# Antibody Fv mutants against a Pseudomonadota tail fiber protein

The target is a tail fiber protein from Pseudomonadota, or possibly one domain of it. Its site is largely helical and combines aliphatic side chains with scattered polar and charged groups.

Target sequence: MQSIETHETNPSVDDNSVTLDTPISRGKTTINTLNLRKPQSGELRGVQLIELLNMDVATLIKILPRITSPSITAPEAAGMDPADLLACGSKISAFLLQKSVKTDVCLVA

Starting Fv: VH: QVQLVQSGAEVKKPGSSVKVSCKASGGNFRTSVINWVRQAPGQGLEWMGGILPVIDDINYAQKFQGRVTITADKSTSTAYMELSSLRSEDTAVYYCARIQITFGDKLQIEIVWGQGTTVTVSS VL: QSVLTQPPSASGTPGQRVTISCSGSSSIFGLFSINWYQQLPGTAPKLLIYDNNKRPSGVPDRFSGSKSGTSASLAISGLQSEDEADYYCAAQYVALALWVFGGGIKLTVL

The two are predicted to dock like this:
């Protein structure tokens, strides 16, 4: 079992990790935290943006293997606790939002 | 079921601060978006900011930037909104609203509002 | 200054169909989900429509939502006197703390 912790954090640095309520078992080891990264264009192959923005479960299962560290498999993603899958989906939604759109909402809200 | 209970009404003097609590029960607080929305008498709904605890997503409307602080305590399932440097124009009902997303055959979204907290700012 | 624009008022007669509009920028409408809220006097807002056109449990099917281009609509068929309320469109980025409201529209049932 590997305990995944950030050894130091700057309060202004984005934390791209999701701590799992239900760890993923890999025999003798356990995944307790997934680090997600912003997908590159090639990693969006076969994925429609609108499905990802709507948190389509099949789409999340398809993309998570491509962008997680440690890299999880599609069966592992399909077996995730729904709350953990949702946390991953929210993180992906945050990656996909252009800074200018976020600024516009906060400025004129 | 999912419920939000807010702290009670407050009467404040100009220049002071108010901190409103919003206790969530039911659902998954960690993955809930808690938004703060106010409504001055006779006026529309105004988003102030919100928090998604699981990914530490915190955003403020620019109008309130520098005066509002939104926090969440996962251990008590409670969100807080603190508004400082109060003015008479801050007299309003302050709502928290919880957005809970769950997976099923289709994506399910539940949005629940707290009962509101009246803050009156007067001299 | 709201990023979502609604007319200030609308009216209808019982039994008729009324359509309430909401417009905004292409970036908001291309990325954000449109929700609709009903607010009766002295009460907290109540969700009528989420994700552009979906109804939560307990909301009658005479309420329907749609989104096209930079415009969204709430349709109320079979208008009833208890539908007299303020109606707000709101835009939310899926499962994040980014939310914006239109100015609201007062619906009068004549």
């Amino acid at each position: 079992m590997q305990s995944i912790e950030t050894h130091e954090t700057n309060p202004s640095v984005d934390d791209n990790s999701v701590t799992l309520d239900t760890p993923i078992s890999r025999g003798k080891t356990t995944i307790n935290t997934l680090n997600l990264r912003k997908p590159q264009s090639g990693e969006l192959r076969g994925v429609q943006l609108i499905e990802l923005l709507n948190m389509d479960v099949a789409t999340l299962i398809k993309i998570l293997p491509r962008i997680t560290s440690p890299s999880i498999t599609a069966p592992e993603a399909a077996g995730m606790d729904p709350a953990d899958l949702l946390a991953c989906g929210s993180k992906i939604s945050a990656f996909l939002l252009q800074k200018s759109v976020k600024t516009d909402v906060c400025l004129v809200a | 079921q999912v419920q939000l209970v807010q702290s009670g009404a407050e009467v404040k003097k100009p220049g002071s601060s108010v901190k409103v609590s919003c206790k969530a029960s039911g659902g998954n607080f960690r993955t809930s978006v808690i938004n703060w929305v106010r409504q001055a008498p006779g006026q529309g709904l105004e988003w102030m900011g919100g928090i998604l605890p699981v990914i530490d997503d915190i955003n403020y409307a620019q109008k309130f930037q520098g005066r509002v602080t939104i926090t969440a305590d996962k251990s008590t399932s409670t969100a807080y909104m603190e508004l400082s440097s109060l003015r008479s124009e801050d007299t309003a009902v302050y709502y928290c609203a919880r957005i809970q997303i769950t997976f099923g055959d289709k994506l399910q979204i539940e949005i629940v509002w707290g009962q509101g907290t009246t803050v009156t700012v007067s001299s | 200054q709201s990023v979502l624009t609604q007319p200030p008022s609308a009216s209808g007669t019982p039994g008729q169909r009324v359509t309430i509009s909401c417009s905004g920028s292409s970036s908001i409408f291309g990325l954000f989900s449109i929700n609709w809220y009903q607010q009766l006097p002295g009460t907290a807002p109540k969700l009528l429509i989420y994700d552009n056109n979906k109804r939560p449990s307990g909301v009658p099917d005479r309420f329907s939502g749609s989104k096209s281009g930079t415009s969204a609509s709430l349709a109320i068929s079979g208008l009833q006197s208890e539908d007299e309320a303020d109606y707000y469109c709101a835009a939310q980025y899926v499962a994040l703390a980014l939310w914006v409201f239109g100015g609201g529209i007062k619906l009068t049932v004549l």

All structures and binding effects described here are computed, and none is measured. Numbering is sequential along each chain and follows no antibody scheme.

In the starting model, heavy Phe103 of CDR-H3 occupies a hydrophobic patch around target Val57, Leu85 and Leu86, while light CDR-L3 lies along target Ser90 to Leu97. Each mutant is compared with the parent sequence, meaning the best design at that point.

## Light Y93M

Light Y93M, in CDR-L3, is predicted to be neutral and is not adopted. Methionine keeps the tyrosine's packing against target Leu53 and Leu97 but loses its contact with target Ser93, including a backbone hydrogen bond. That bond may be dispensable, although a new salt bridge from heavy Asp57 to target Lys102 could compensate.

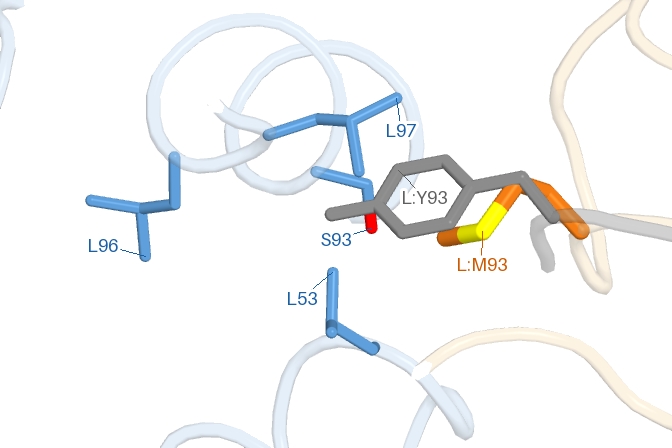
Light Y93M is shown with the old side chain in gray, the new one in orange, and target Leu53, Ser93 and Leu97 in blue. Only one of the repeated predictions is pictured each time, with dashes for its possible hydrogen bonds; the text goes by what most predictions agree on, which may be fewer bonds.

## Heavy T31I, I55W and L107M with light Y93E

Combining heavy T31I, I55W and L107M with light Y93E is predicted to impair binding severely. The original heavy residues contact target Ala83, Ser90, Lys91 and Met55. The mutant cannot be placed reliably, so its contacts are unknown. A carboxylate beside target Leu53 and Leu97 is one plausible liability.

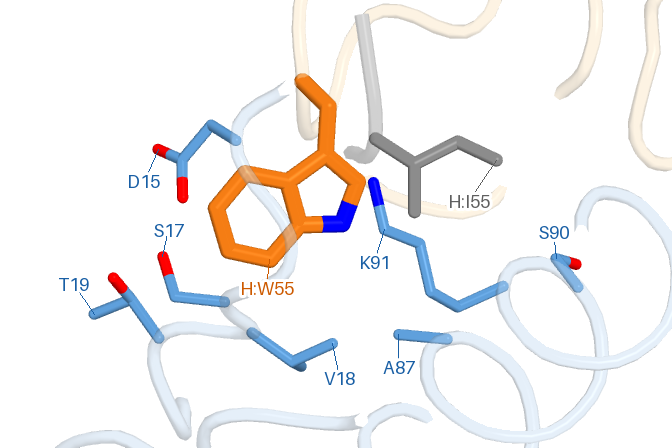
Heavy I55W is overlaid on the parent pose, near target Ala87, Ser90 and Lys91.

## Light Y93F and W99A

The CDR-L3 mutant carrying light Y93F and W99A ranks better and becomes the parent sequence. Light Phe93 lacks the hydrogen-bonding hydroxyl but still lies against target Ser93 and Leu97. Light residue 99 only grazes target Val105 and Ala109 in either form, while neighboring light Leu98 gains contact with Val105. Heavy Arg30 loses its bonds to target Thr19 and Asp84. The contributions of the two changes cannot be separated.

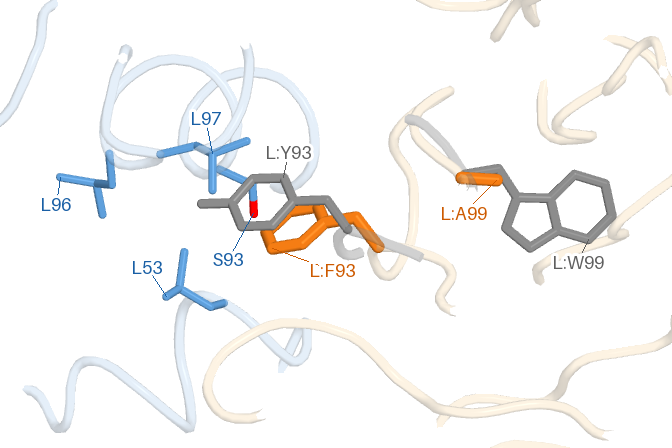
Light Y93F and W99A appear with target Leu53, Ser93 and Leu97.

## Heavy F103L

Heavy F103L is expected to enhance affinity and is carried forward. Leucine retains target Val57, Leu85 and Leu86 but gives up the ring's contacts with Met55 and Pro82, and light Val94 now reaches target Asn54. An aliphatic side chain thus appears sufficient for this nonpolar patch.

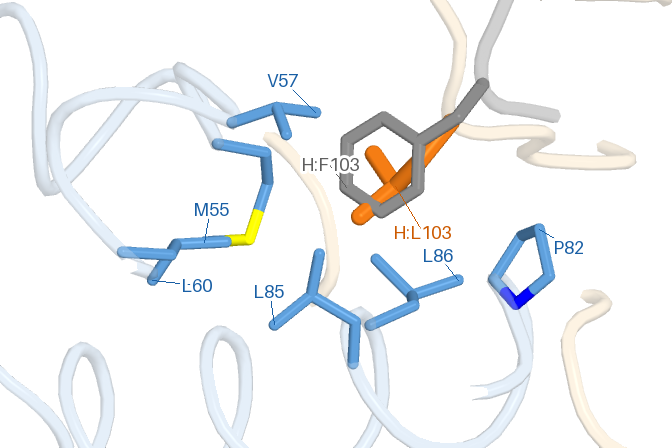
Heavy F103L is shown among target Met55, Val57, Pro82, Leu85 and Leu86.

## Heavy P53L, I58T and L103F with light F93H

With heavy P53L, I58T and L103F and light F93H, the Fv is much less likely to bind, by the model. Light His93 forms a hydrogen bond to the target Leu53 backbone in place of phenylalanine's packing against Leu53, Ser93 and Leu97, possibly a poor trade. Heavy Phe103 regains target Met55, while heavy residues 53 and 58 have no stable target contact before or after. No single change can be blamed.

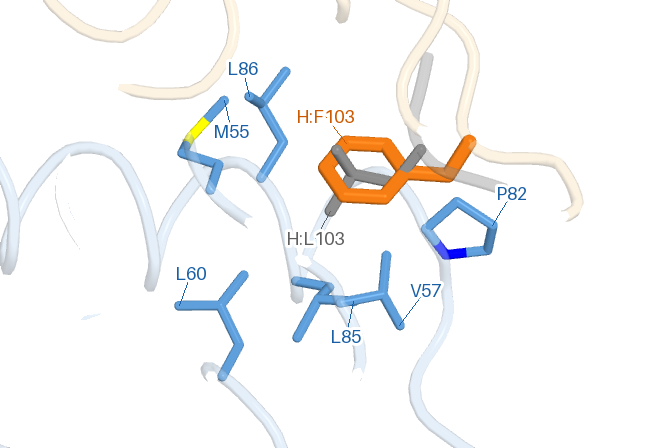
Heavy L103F is drawn with target Met55, Val57, Leu85 and Leu86.

## Heavy L103F and I109T

Heavy L103F with I109T, both in CDR-H3, ranks worse. The ring recovers target Met55 and Pro82, but light Val94 parts from target Asn54. Neither residue at heavy 109 engages the target consistently. The result agrees with the earlier preference for leucine in this background.

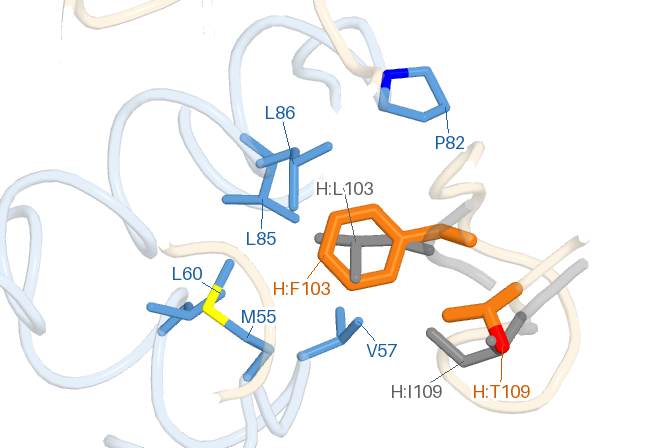
Heavy L103F and I109T appear with target Met55, Val57, Pro82 and Leu86.

## Heavy L52S

Heavy L52S, in CDR-H2, is predicted to be deleterious. Leucine only brushes target Ser90, and serine makes no lasting contact. Despite some gains elsewhere, light Ala95 loses its packing against target Met55 and its backbone hydrogen bond to Ser90. The leucine's bulk may therefore help to position CDR-L3.

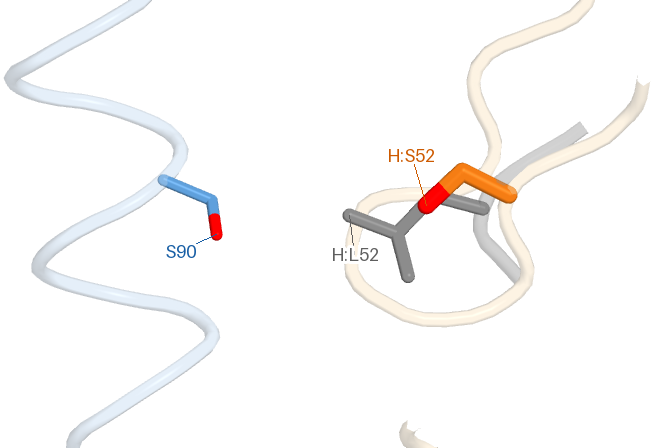
Heavy L52S is shown beside target Ser90.

## Heavy I101V and L103F with light I34V and F93Y

A large drop in affinity is expected from heavy I101V and L103F with light I34V and F93Y. Heavy residue 101 still meets target Leu86, and light residue 34 remains without a stable contact. The two reversions restore their earlier interactions, while light Val94 loses target Asn54. These contacts do not explain the size of the drop.

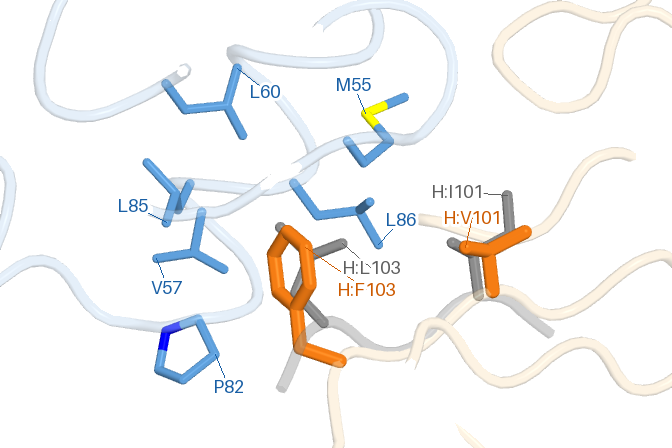
Heavy L103F and I101V are drawn with target Met55, Val57, Leu85 and Leu86.

## Heavy G104E with light V94Y

Pairing heavy G104E with light V94Y is predicted to impair binding. Light Tyr94 loses the valine's contact with target Asn54. Heavy Glu104, like the glycine, only skims target Val57, so it adds a charge with no evident partner. Either change could be responsible.

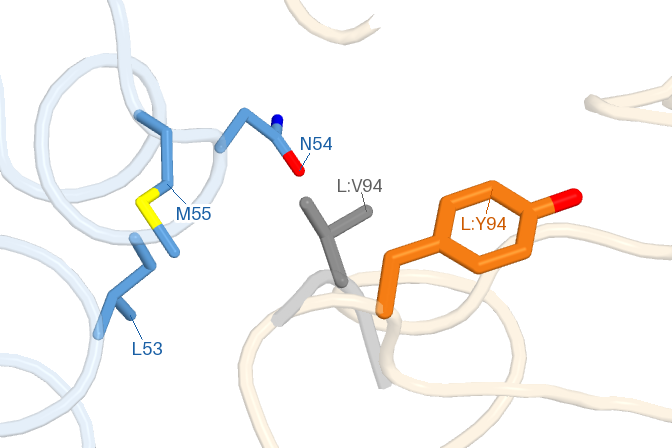
Light V94Y appears near target Leu53, Asn54 and Met55.

## Heavy R30S and L103F

The mutant with heavy R30S and L103F ranks worse. Serine removes the CDR-H1 salt bridge to target Asp21. Heavy Phe103 again adds target Met55 and Pro82 as light Val94 leaves target Asn54, so the cost of losing the salt bridge is not isolated.

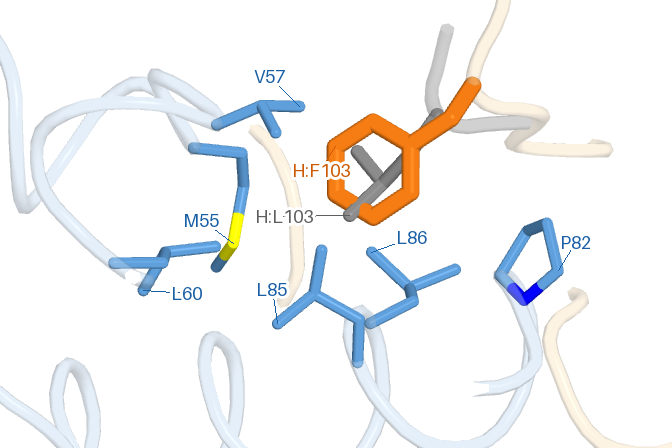
Heavy L103F is shown with target Met55, Pro82, Leu85 and Leu86.

## Heavy R30N with light A99I

Heavy R30N with light A99I is expected to reduce affinity. Asparagine also forfeits the salt bridge to target Asp21. Light Ile99 makes only glancing contact, as alanine does, and light Val100 loses target Ala109, although heavy Trp47 gains target Cys106. Both Arg30 replacements suggest that the charge is useful, but neither is tested alone.

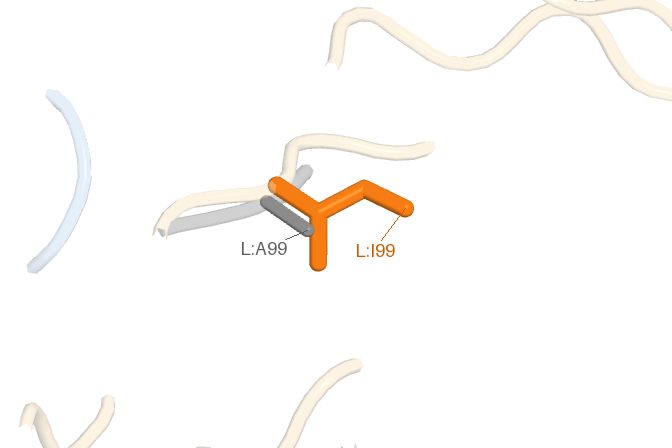
Light A99I is shown with no target residue near enough to draw.

## Heavy N59G and L103P with light L98K and A99F

Together, heavy N59G and L103P and light L98K and A99F are predicted to be strongly deleterious. Heavy Gly59 loses the hydrogen bond to target Lys102, and heavy Pro103 exchanges target Val57 and Leu85 for Met55. Neither new light residue holds the target, whereas Leu98 lies against its Lys102 and Val105. The pose shifts, and framework contacts with target Cys106 to Val108 disappear. The damage probably has several sources.

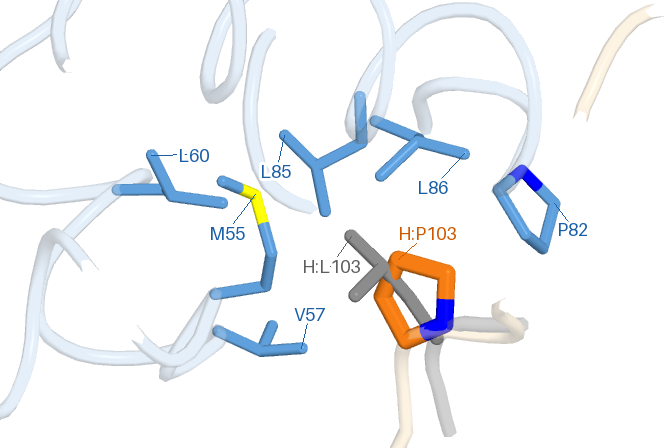
Heavy L103P is drawn among target Met55, Val57, Leu85 and Leu86.

## Heavy D56S, I58T and L103F with light F29M

The combination of heavy D56S, I58T and L103F with light F29M is predicted to improve binding and becomes the parent sequence. Of these positions, only heavy 103 contacts the target consistently, with the ring adding Pro82. Heavy Thr31, Trp47 and Leu52 gain target Pro82, Cys106 and Leu86, respectively, while other contacts lapse, including light Val94 with target Asn54. Because leucine outranks phenylalanine when compared alone, the accompanying changes probably help indirectly, perhaps through loop conformation.

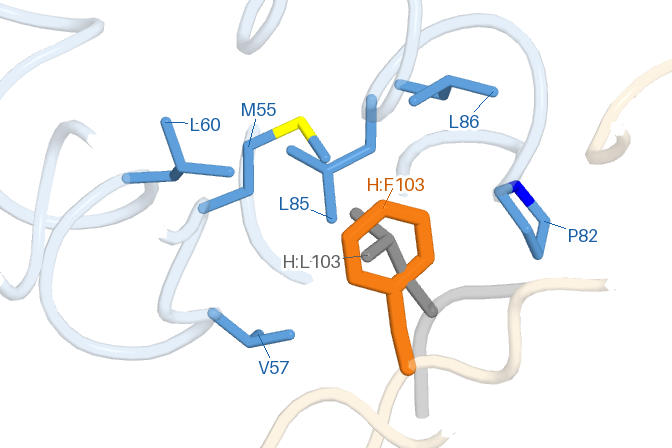
Heavy L103F appears with target Val57, Pro82, Leu85 and Leu86.

## Heavy I101F with light A99K

Heavy I101F with light A99K ranks far worse. Heavy Phe101 keeps the contact with target Leu86, but heavy Leu52 loses it and heavy Ile55 loses its packing against target Lys91. Light Lys99 stays at the margin of target Val105 and Ala109. Crowding by the ring and a charge in nonpolar surroundings are both possible causes.

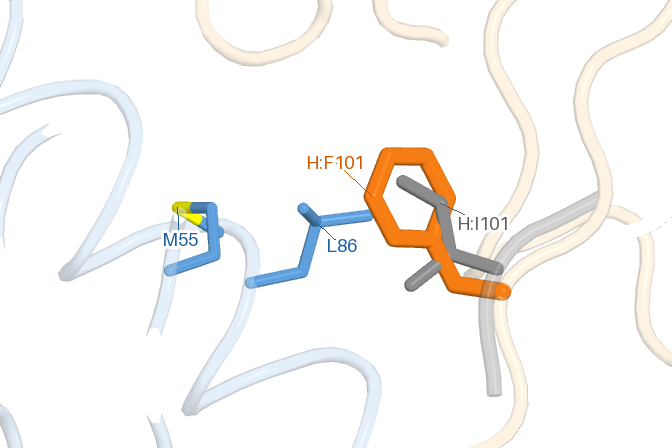
Heavy I101F is shown beside target Met55 and Leu86.

## Final design and site preferences

The best design carries heavy D56S and I58T with light F29M, Y93F and W99A, and heavy 103 is back to phenylalanine. It ranks far better than the starting Fv, and its interface is predicted with confidence.

Final Fv: VH: QVQLVQSGAEVKKPGSSVKVSCKASGGNFRTSVINWVRQAPGQGLEWMGGILPVISDTNYAQKFQGRVTITADKSTSTAYMELSSLRSEDTAVYYCARIQITFGDKLQIEIVWGQGTTVTVSS VL: QSVLTQPPSASGTPGQRVTISCSGSSSIMGLFSINWYQQLPGTAPKLLIYDNNKRPSGVPDRFSGSKSGTSASLAISGLQSEDEADYYCAAQFVALALAVFGGGIKLTVL

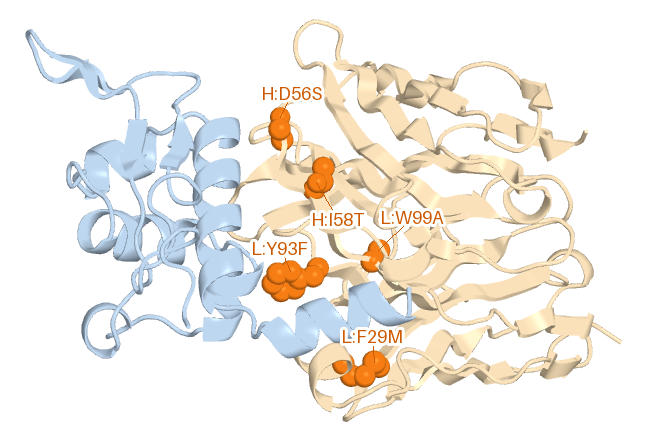
The final complex shows the target in pale blue and the Fv in pale orange, with side chains that differ from the start as orange spheres.

The predictions favor a hydrophobic center. Heavy Ile101 and either leucine or phenylalanine at heavy 103, depending on background, cover the patch around target Leu86, supported by heavy Leu52. Light 93 suits a large, mostly nonpolar side chain against target Leu53 and Leu97, with phenylalanine favored when paired with alanine at light 99.

Around this center, the predictions favor keeping the polar links from heavy Arg30 to target Asp21, heavy Asn59 to target Lys102 and light Ala95 to target Ser90, along with framework contacts at the target's C-terminus. They disfavor serine at heavy 52. On the weaker evidence of combined changes, they also argue against glutamate or histidine at light 93, lysine at light 98, bulky or charged residues at light 99, proline at heavy 103 and resizing heavy Ile101.